# A nanobody interface with a bacterial prolyl isomerase

The target is a peptidyl-prolyl cis-trans isomerase from Leyella lascolaii, possibly one domain of a longer protein. Enzymes of this class speed rotation about the peptide bond preceding proline.

Target sequence: MNRKEVYRRQNESFMARMADGEGVRELEGGVLYKVLAEGSGSVVAGPRSIVTVHYTGTLVSGTVFDDSRVRPCPEAFRVDTLIEGLRTALCHMRSGDRWQVFVPWQKGYGRKASGDIPGCSALVFDIELINVE

The binder is a nanobody (VHH) of 120 residues, numbered sequentially rather than by an antibody scheme.

Starting sequence: EVQLAESGGGLVEPGGSLRLSCAASGRSIIFYPMGWGRQAPGKQRELVATISSLGSTNYVDSVKGRFTISRDNAKNTVYLQMNSLKPEDTAVYYCNAQRAGILAYVYNSWGQGTQVTVSS

Structure prediction before any mutation:
């Protein structure tokens, strides 16, 4: 079994283990989440909404590939420009929510490497939804 | 929408040193992994050095130990210190900004390039 296939199976096994985790719930497409903090907002994002977030993204190894929290400002994105797994999660979140989101590789970047993210990576986000417009 | 402008290229003798600079504008580089690529005549452009938004560096074997990438986020500038230059290092050097991790489509932004020529 080559290195790429070993890595893919490690990432798939990670998702299977997280699915059994305490407080972990499942969304469409195998996206998983755990609530870290509940917000008080009433607005739910749609695909064309602009969301303002703070996030930290990690690989299953624990390697941080991006962290908005080391920068001075939260970041705004239109939901439909985000990877599919985050689009799914954000459309279920309310303003003020902070979730740990587990994105299977099929809903992240798929089989192709993207920058420092290897192909077939599950992605772990600690994401805080600050505002929805 | 980050714009990149390279400078510091030139003609240098083998064994010499050059320091390339990349001035970024439009957005702060704190949001971007940065890098330097090079393209020699008739060859594909290759990334030779990268530095993450958190400061972690990586190099291709052919430049490891000779080249050092660094970033100065306050000046919105990335540098490539090139030591012990060889004729094989002759190329146009391009600054690179990547964005990954949350966007479905990863953009690569490249500068216009600066020529480095190593010849006796």
């Amino acid at each position: 079994m080559n290195r790429k296939e070993v890595y893919r199976r490690q990432n798939e096994s990670f998702m299977a283990r997280m699915a059994d985790g305490e407080g972990v719930r499942e969304l469409e497409g195998g996206v998983l989440y755990k609530v870290l903090a509940e917000g008080s907002g009433s607005v739910v994002a749609g695909p064309r909404s602009i969301v303002t977030v703070h996030y930290t993204g990690t690989l299953v190894s624990g390697t941080v590939f991006d962290d908005s929290r080391v920068r001075p400002c939260p970041e705004a994105f239109r939901v439909d420009t985000l990877i599919e797994g985050l689009r799914t999660a954000l459309c279920h979140m309310r303003s003020g929510d902070r979730w740990q989101v587990f994105v299977p590789w099929q809903k992240g970047y798929g089989r192709k490497a993207s920058g420092d993210i290897p192909g077939c990576s599950a992605l772990v986000f600690d994401i805080e939804l600050i505002n929805v417009e | 929408e980050v714009q990149l402008a390279e400078s510091g290229g030139g003609l240098v003798e083998p064994g010499g040193s050059l320091r390339l600079s990349c001035a970024a504008s439009g957005r702060s580089i704190i949001f971007y992994p940065m890098g330097w690529g090079r393209q020699a005549p008739g060859k594909q452009r290759e990334l030779v050095a990268t530095i993450s938004s958190l400061g972690s560096t990586n190099y291709v074997d052919s430049v490891k130990g000779r080249f050092t990438i660094s970033r100065d986020n306050a000046k919105n500038t990335v540098y490539l210190q090139m030591n012990s230059l060889k004729p094989e290092d002759t190329a146009v050097y391009y600054c690179n900004a990547q964005r990954a991790g949350i966007l479905a489509y990863v953009y690569n932004s490249w500068g216009q390039g600066t020529q480095v020529t190593v010849s006796s």

The site includes the target's strand residues Y55, F65, D66 and F77, helical residues V70, T81 and L86, and loop residues R71, L82, I83, Y109 and A113 to I117. All structures and binding effects described here are computed, not measured. Each candidate is made from, and compared with, the parent sequence, meaning the best design up to that point. Changed positions always belong to the binder.

## The CDR3 tip and CDR1

The first candidate changes I to G at position 102. This CDR3 isoleucine packs against target Y55, F77, L82 and L86, while its backbone hydrogen-bonds to I83 and Y109. The candidate ranks lower, and no reliable binding arrangement emerges. Glycine removes the side chain and loosens the backbone, probably depriving the loop of its hydrophobic anchor.

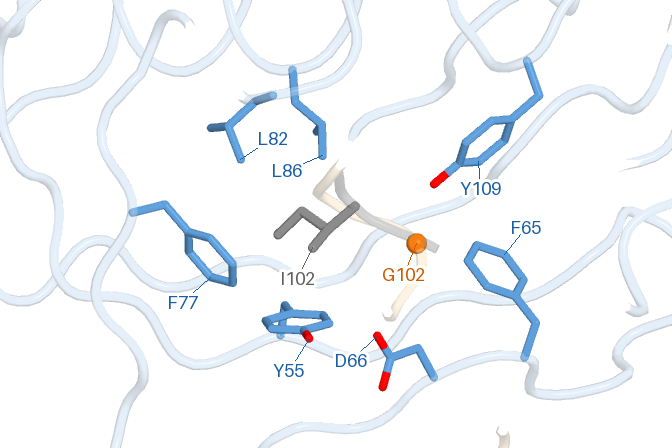
I to G at position 102, with the old side chain gray, the new residue orange and target residues including Y55, F77, L82 and L86 blue. Each close-up shows one of several predicted models, with close polar atoms joined by dashes; the description keeps to bonds found in a majority of the models.

In CDR1, F to Y at position 31 adds a hydroxyl to a ring lying against target R71 and E75. The ranking is essentially unchanged, so phenylalanine stays. Tyrosine touches only R71, and its hydroxyl finds no evident partner.

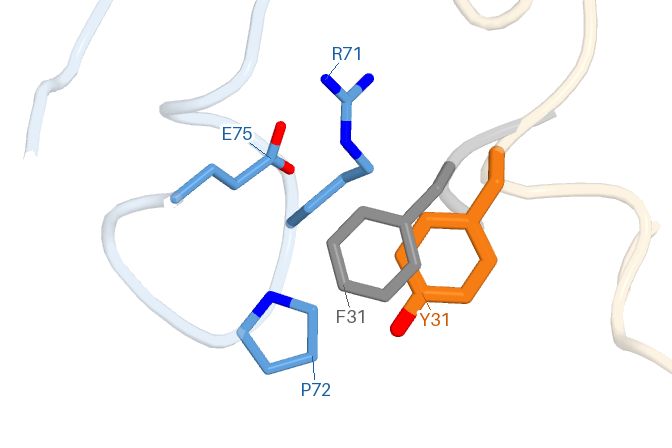
F to Y at position 31, beside target R71, P72 and E75.

Also in CDR1, P to K at position 33 replaces a residue with no consistent target contact. This candidate scores above the parent sequence and takes its place. The lysine packs against target D116, while binder L54 loses contact with V70. A long, positive side chain plausibly suits the acidic neighbour, although no salt bridge appears.

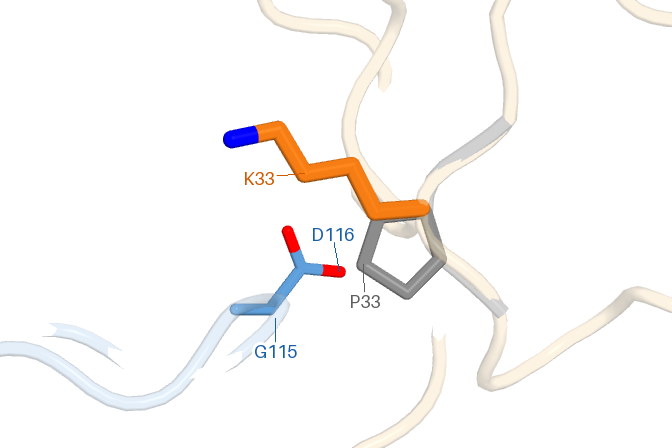
P to K at position 33, near target G115 and D116, with the old binder superimposed on the new pose.

A to K at position 104 alters a CDR3 residue held by a backbone hydrogen bond to target T81. The two sequences rank about level, and alanine is retained. Lysine keeps that bond, adds one to the backbone of D80 and packs on T81 and I83. It also approaches the positive R87, which may cancel the gains.

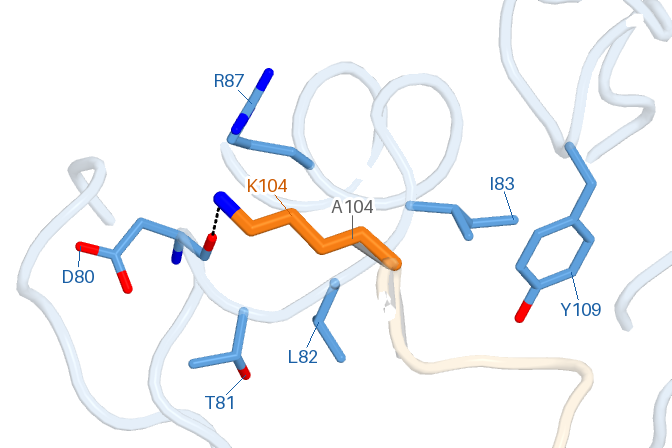
A to K at position 104, among target D80, T81, I83 and R87.

The next candidate changes L to E at position 103, where leucine rests on target F77 and T81 and bonds through its backbone to Y109. The change is expected to enhance affinity greatly and is carried forward. Glutamate keeps the F77 and Y109 contacts but loses T81. Elsewhere, binder R27 gains packing on R71 and binder A100 on I117, while binder R99 loses a hydrogen bond to Y55. These contacts do not readily explain so large an effect.

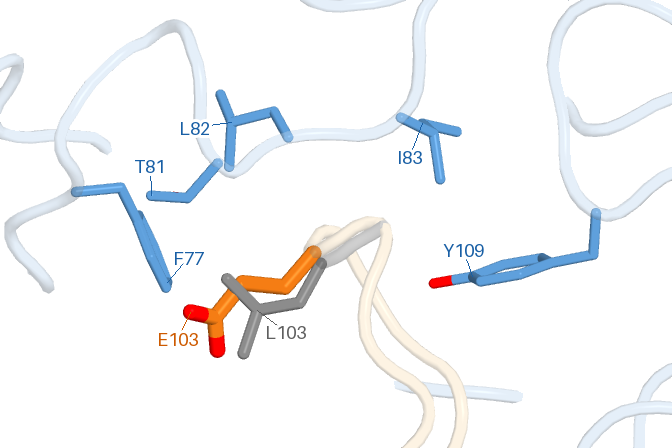
L to E at position 103, with target F77, T81 and Y109.

K to T at position 33 shortens the lysine, which now lies against target G115. The candidate ranks far lower. Threonine still touches G115 and even hydrogen-bonds to both the backbone and side chain of D116. Since lysine outranks proline and threonine alike, its length or charge may matter more than added hydrogen bonds.

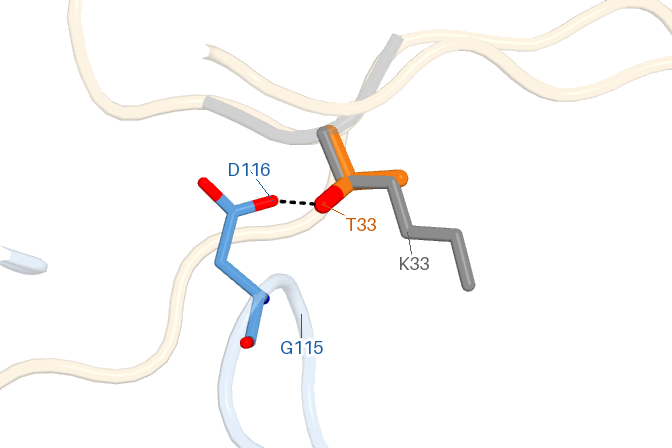
K to T at position 33, beside target G115 and D116.

## The CDR3 backbone and neighbouring loops

One candidate combines G to P at position 101 with Y to P at position 105. The glycine backbone hydrogen-bonds to target Y109, whereas the tyrosine only grazes T81. The pair scores far below the parent sequence, and the binder cannot be placed with confidence. Proline restricts backbone angles and lacks an amide hydrogen, so the loop may be distorted, but neither change can be singled out.

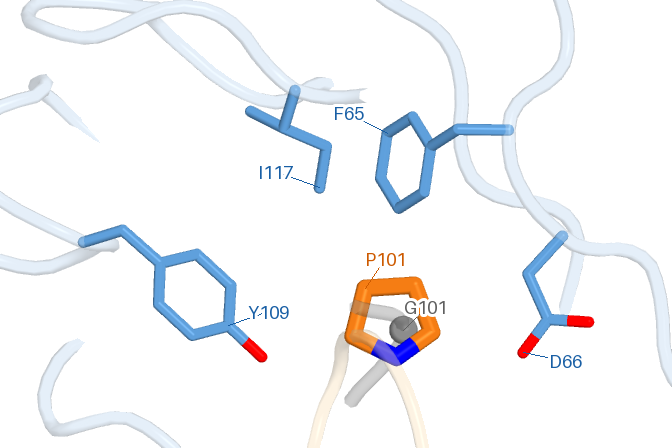
G to P at position 101, with target F65, D66, Y109 and I117.

Y to M at position 105, made alone, again replaces the ring that brushes target T81. Predicted affinity hardly moves, and the parent sequence stands. Methionine makes no lasting target contact, suggesting that this side chain contributes little to the interface.

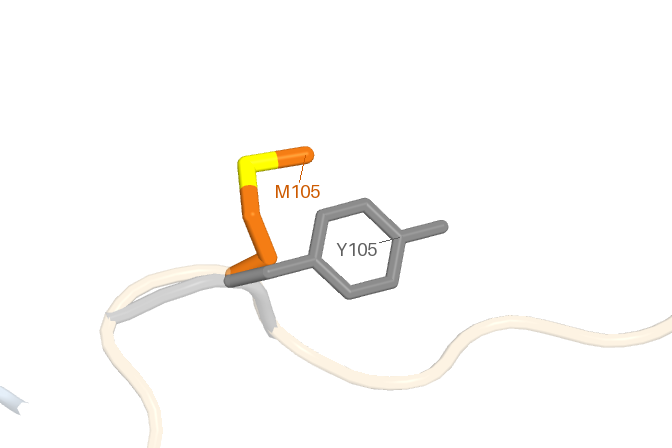
Y to M at position 105, with no target residue near enough to be drawn.

S to Q at position 53, in CDR2, comes with V to P at position 106. The serine bonds to target D116 through both backbone and side chain, and the valine packs on Y109 and S114. The candidate ranks about the same and is not adopted. Glutamine keeps the backbone bond, packs on D116 and bonds to the backbone of V64, while proline preserves the valine's contacts. Binder K33 also gains packing on D116, and binder I102 on F125. Both changes may be tolerated, or their effects may offset each other.

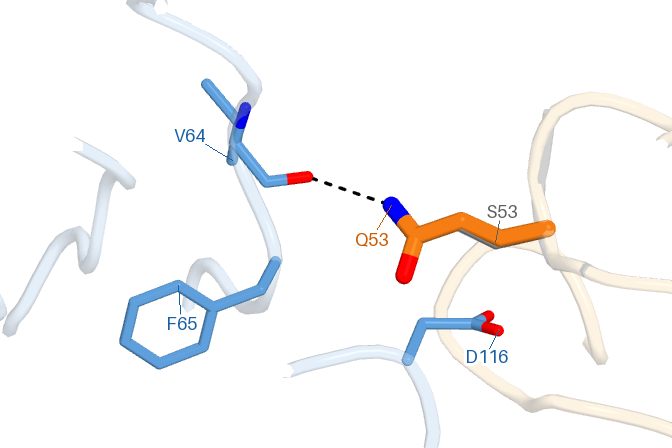
S to Q at position 53, near target V64, F65 and D116.

Another pair is F to L at position 31 and I to F at position 102. By now F31 lies along target V64 to D67 and V70, and I102 still sits among Y55, F77, L82 and L86. Together the changes are expected to reduce affinity sharply. Leucine holds no consistent contact. The new phenylalanine additionally reaches V53, F125 and I127 but loses the backbone bond to Y109, and binder A104 gains packing on I83. Lost CDR1 packing, an overfilled pocket or both could be responsible.

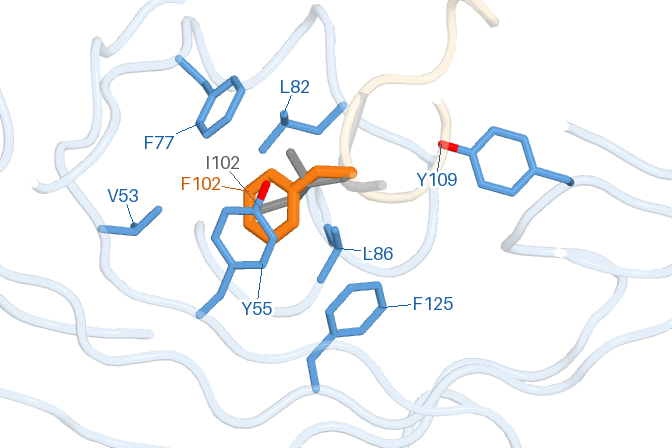
I to F at position 102, surrounded by target V53, Y55, F77, L82, L86 and F125.

## Around target D66 and the G115 loop

R to S at position 99 replaces a CDR3 arginine that forms a salt bridge with target D66 while lying near the like-charged R71. This candidate falls far below the parent sequence in rank. Serine has no stable contact, and the pose shifts: binder I30 and F31 gain contacts in the R71 to E75 stretch, while binder R27 loses its own. Serine is probably too short to hold on to D66.

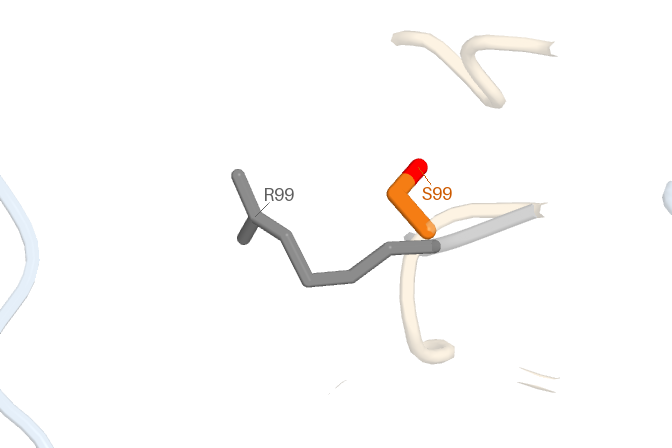
R to S at position 99, with the old binder superimposed on the new pose and no target residue near enough to be drawn.

G to A at position 101 adds a methyl group where the backbone bonds to target Y109. It scores below the parent sequence. The bond survives and alanine touches D66, but CDR1 rearranges: binder R27 loses R71 and E75, I30 and F31 meet R71, and K33 bonds to the backbone of G115. Even a small side chain may crowd this turn.

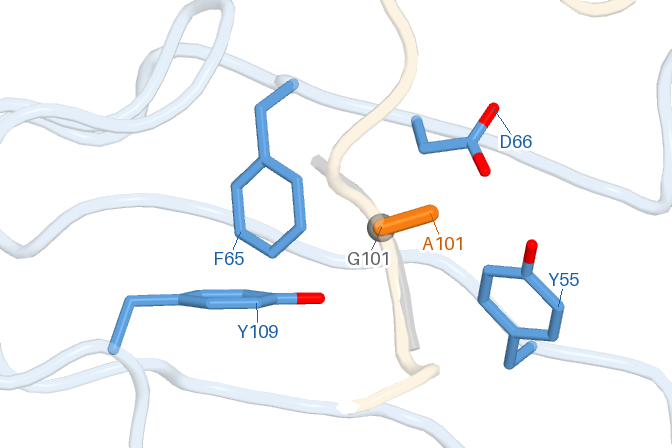
G to A at position 101, with target Y55, F65, D66 and Y109.

The following candidate joins S to G at position 53 with Q to E at position 98. The serine hydrogen-bonds to target D116, and the glutamine only skims G115. The pair ranks higher and enters the parent sequence. Glycine retains just the backbone bond to D116, glutamate packs on G115 and bonds to its backbone, and binder R27 stops packing on R71. A closer fit to the G115 loop is a plausible cause, though the credit cannot be divided.

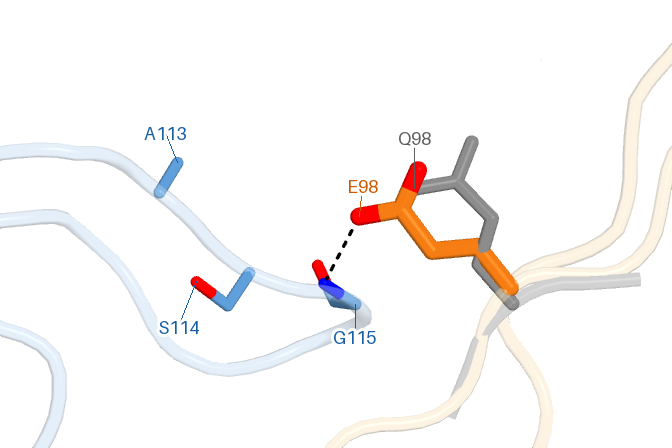
Q to E at position 98, beside target A113, S114 and G115.

R to Y at position 99 exchanges the salt bridge to target D66 for a neutral aromatic side chain. An enhancement in affinity is expected, and tyrosine is kept. It hydrogen-bonds to Y55 and D66 and packs on D66, while binder R27 regains packing on R71. Unlike serine, tyrosine seems to preserve the arginine's reach, and it brings no positive charge near R71.

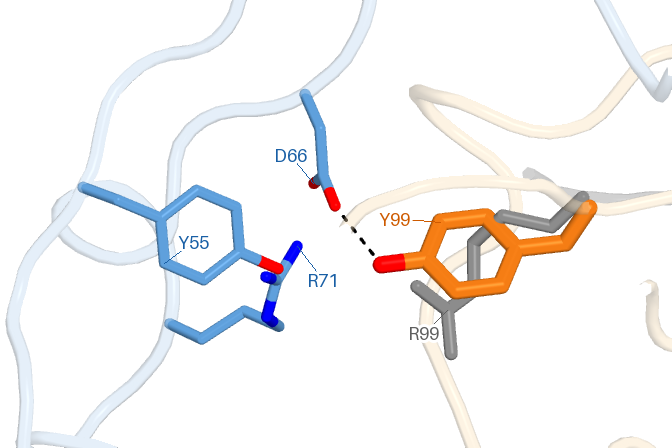
R to Y at position 99, with target Y55, D66 and R71.

V to Y at position 106 enlarges a residue resting on target Y109 and S114. The parent sequence scores above this candidate. Tyrosine keeps only S114, and binder E98 loses its hold on G115, although binder R27 gains a salt bridge to E75. Because the compact proline preserved the valine's contacts, bulk is the likely problem.

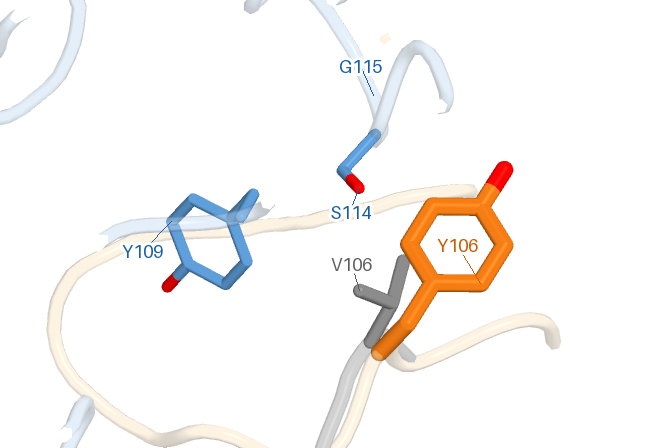
V to Y at position 106, near target Y109, S114 and G115.

Y to L at position 99 replaces the ring that bonds to target Y55 and D66. The candidate ranks lower. Leucine only brushes F65 and D66, and new contacts from binder R27 to E75 and binder A100 to I117 apparently fail to compensate. Taken together, the variants here suggest a need for both length and a polar tip.

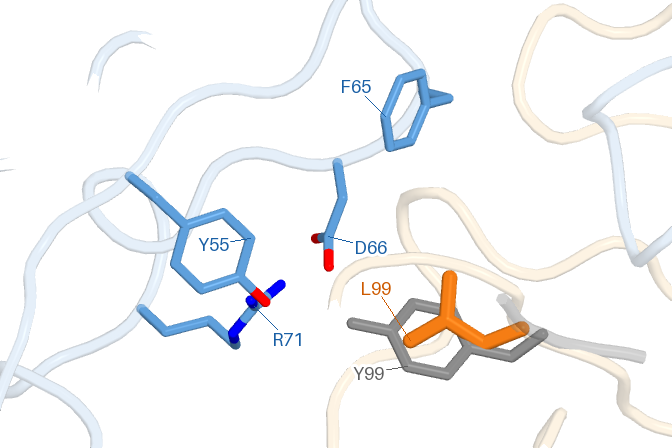
Y to L at position 99, with target Y55, F65, D66 and R71.

## The interface as a whole

The best design carries P to K at position 33, S to G at 53, Q to E at 98, R to Y at 99 and L to E at 103. It ranks far higher than the starting sequence, and its interface is predicted with confidence.

Final sequence: EVQLAESGGGLVEPGGSLRLSCAASGRSIIFYKMGWGRQAPGKQRELVATISGLGSTNYVDSVKGRFTISRDNAKNTVYLQMNSLKPEDTAVYYCNAEYAGIEAYVYNSWGQGTQVTVSS

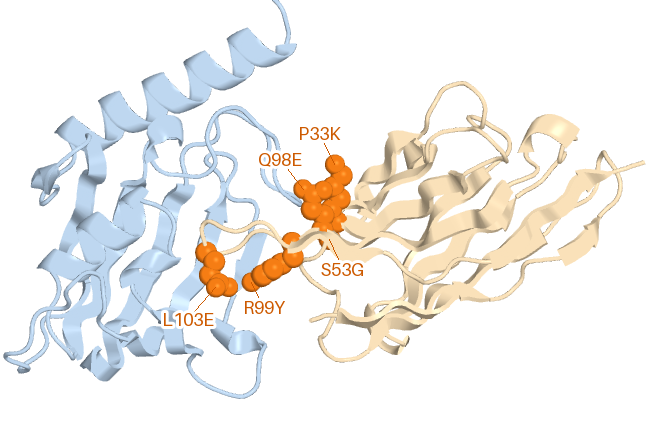
The final complex, with the target pale blue, the binder pale orange and side chains that differ from the start as orange spheres.

The predictions favor a CDR3 that places isoleucine at position 102 among target Y55, F77, L82 and L86, with backbone bonds from positions 101 to 104 to Y109, I83 and T81. Around this anchor they favor glycine at 101, glutamate over leucine at 103, a compact residue at 106, and tyrosine at 99 to reach Y55 and D66. In CDR1, an aromatic residue at 31 and lysine at 33 fare best, while glycine at 53 and glutamate at 98 are supported only as a pair. Positions 104 and 105 appear more permissive.

The predictions disfavor removing the side chain at 102, short or nonpolar residues at 99, threonine at 33 and added bulk at 101 or 106. They also count against paired prolines at 101 and 105, and against leucine at 31 combined with phenylalanine at 102. Extra contacts alone are an unreliable guide to predicted affinity at this site.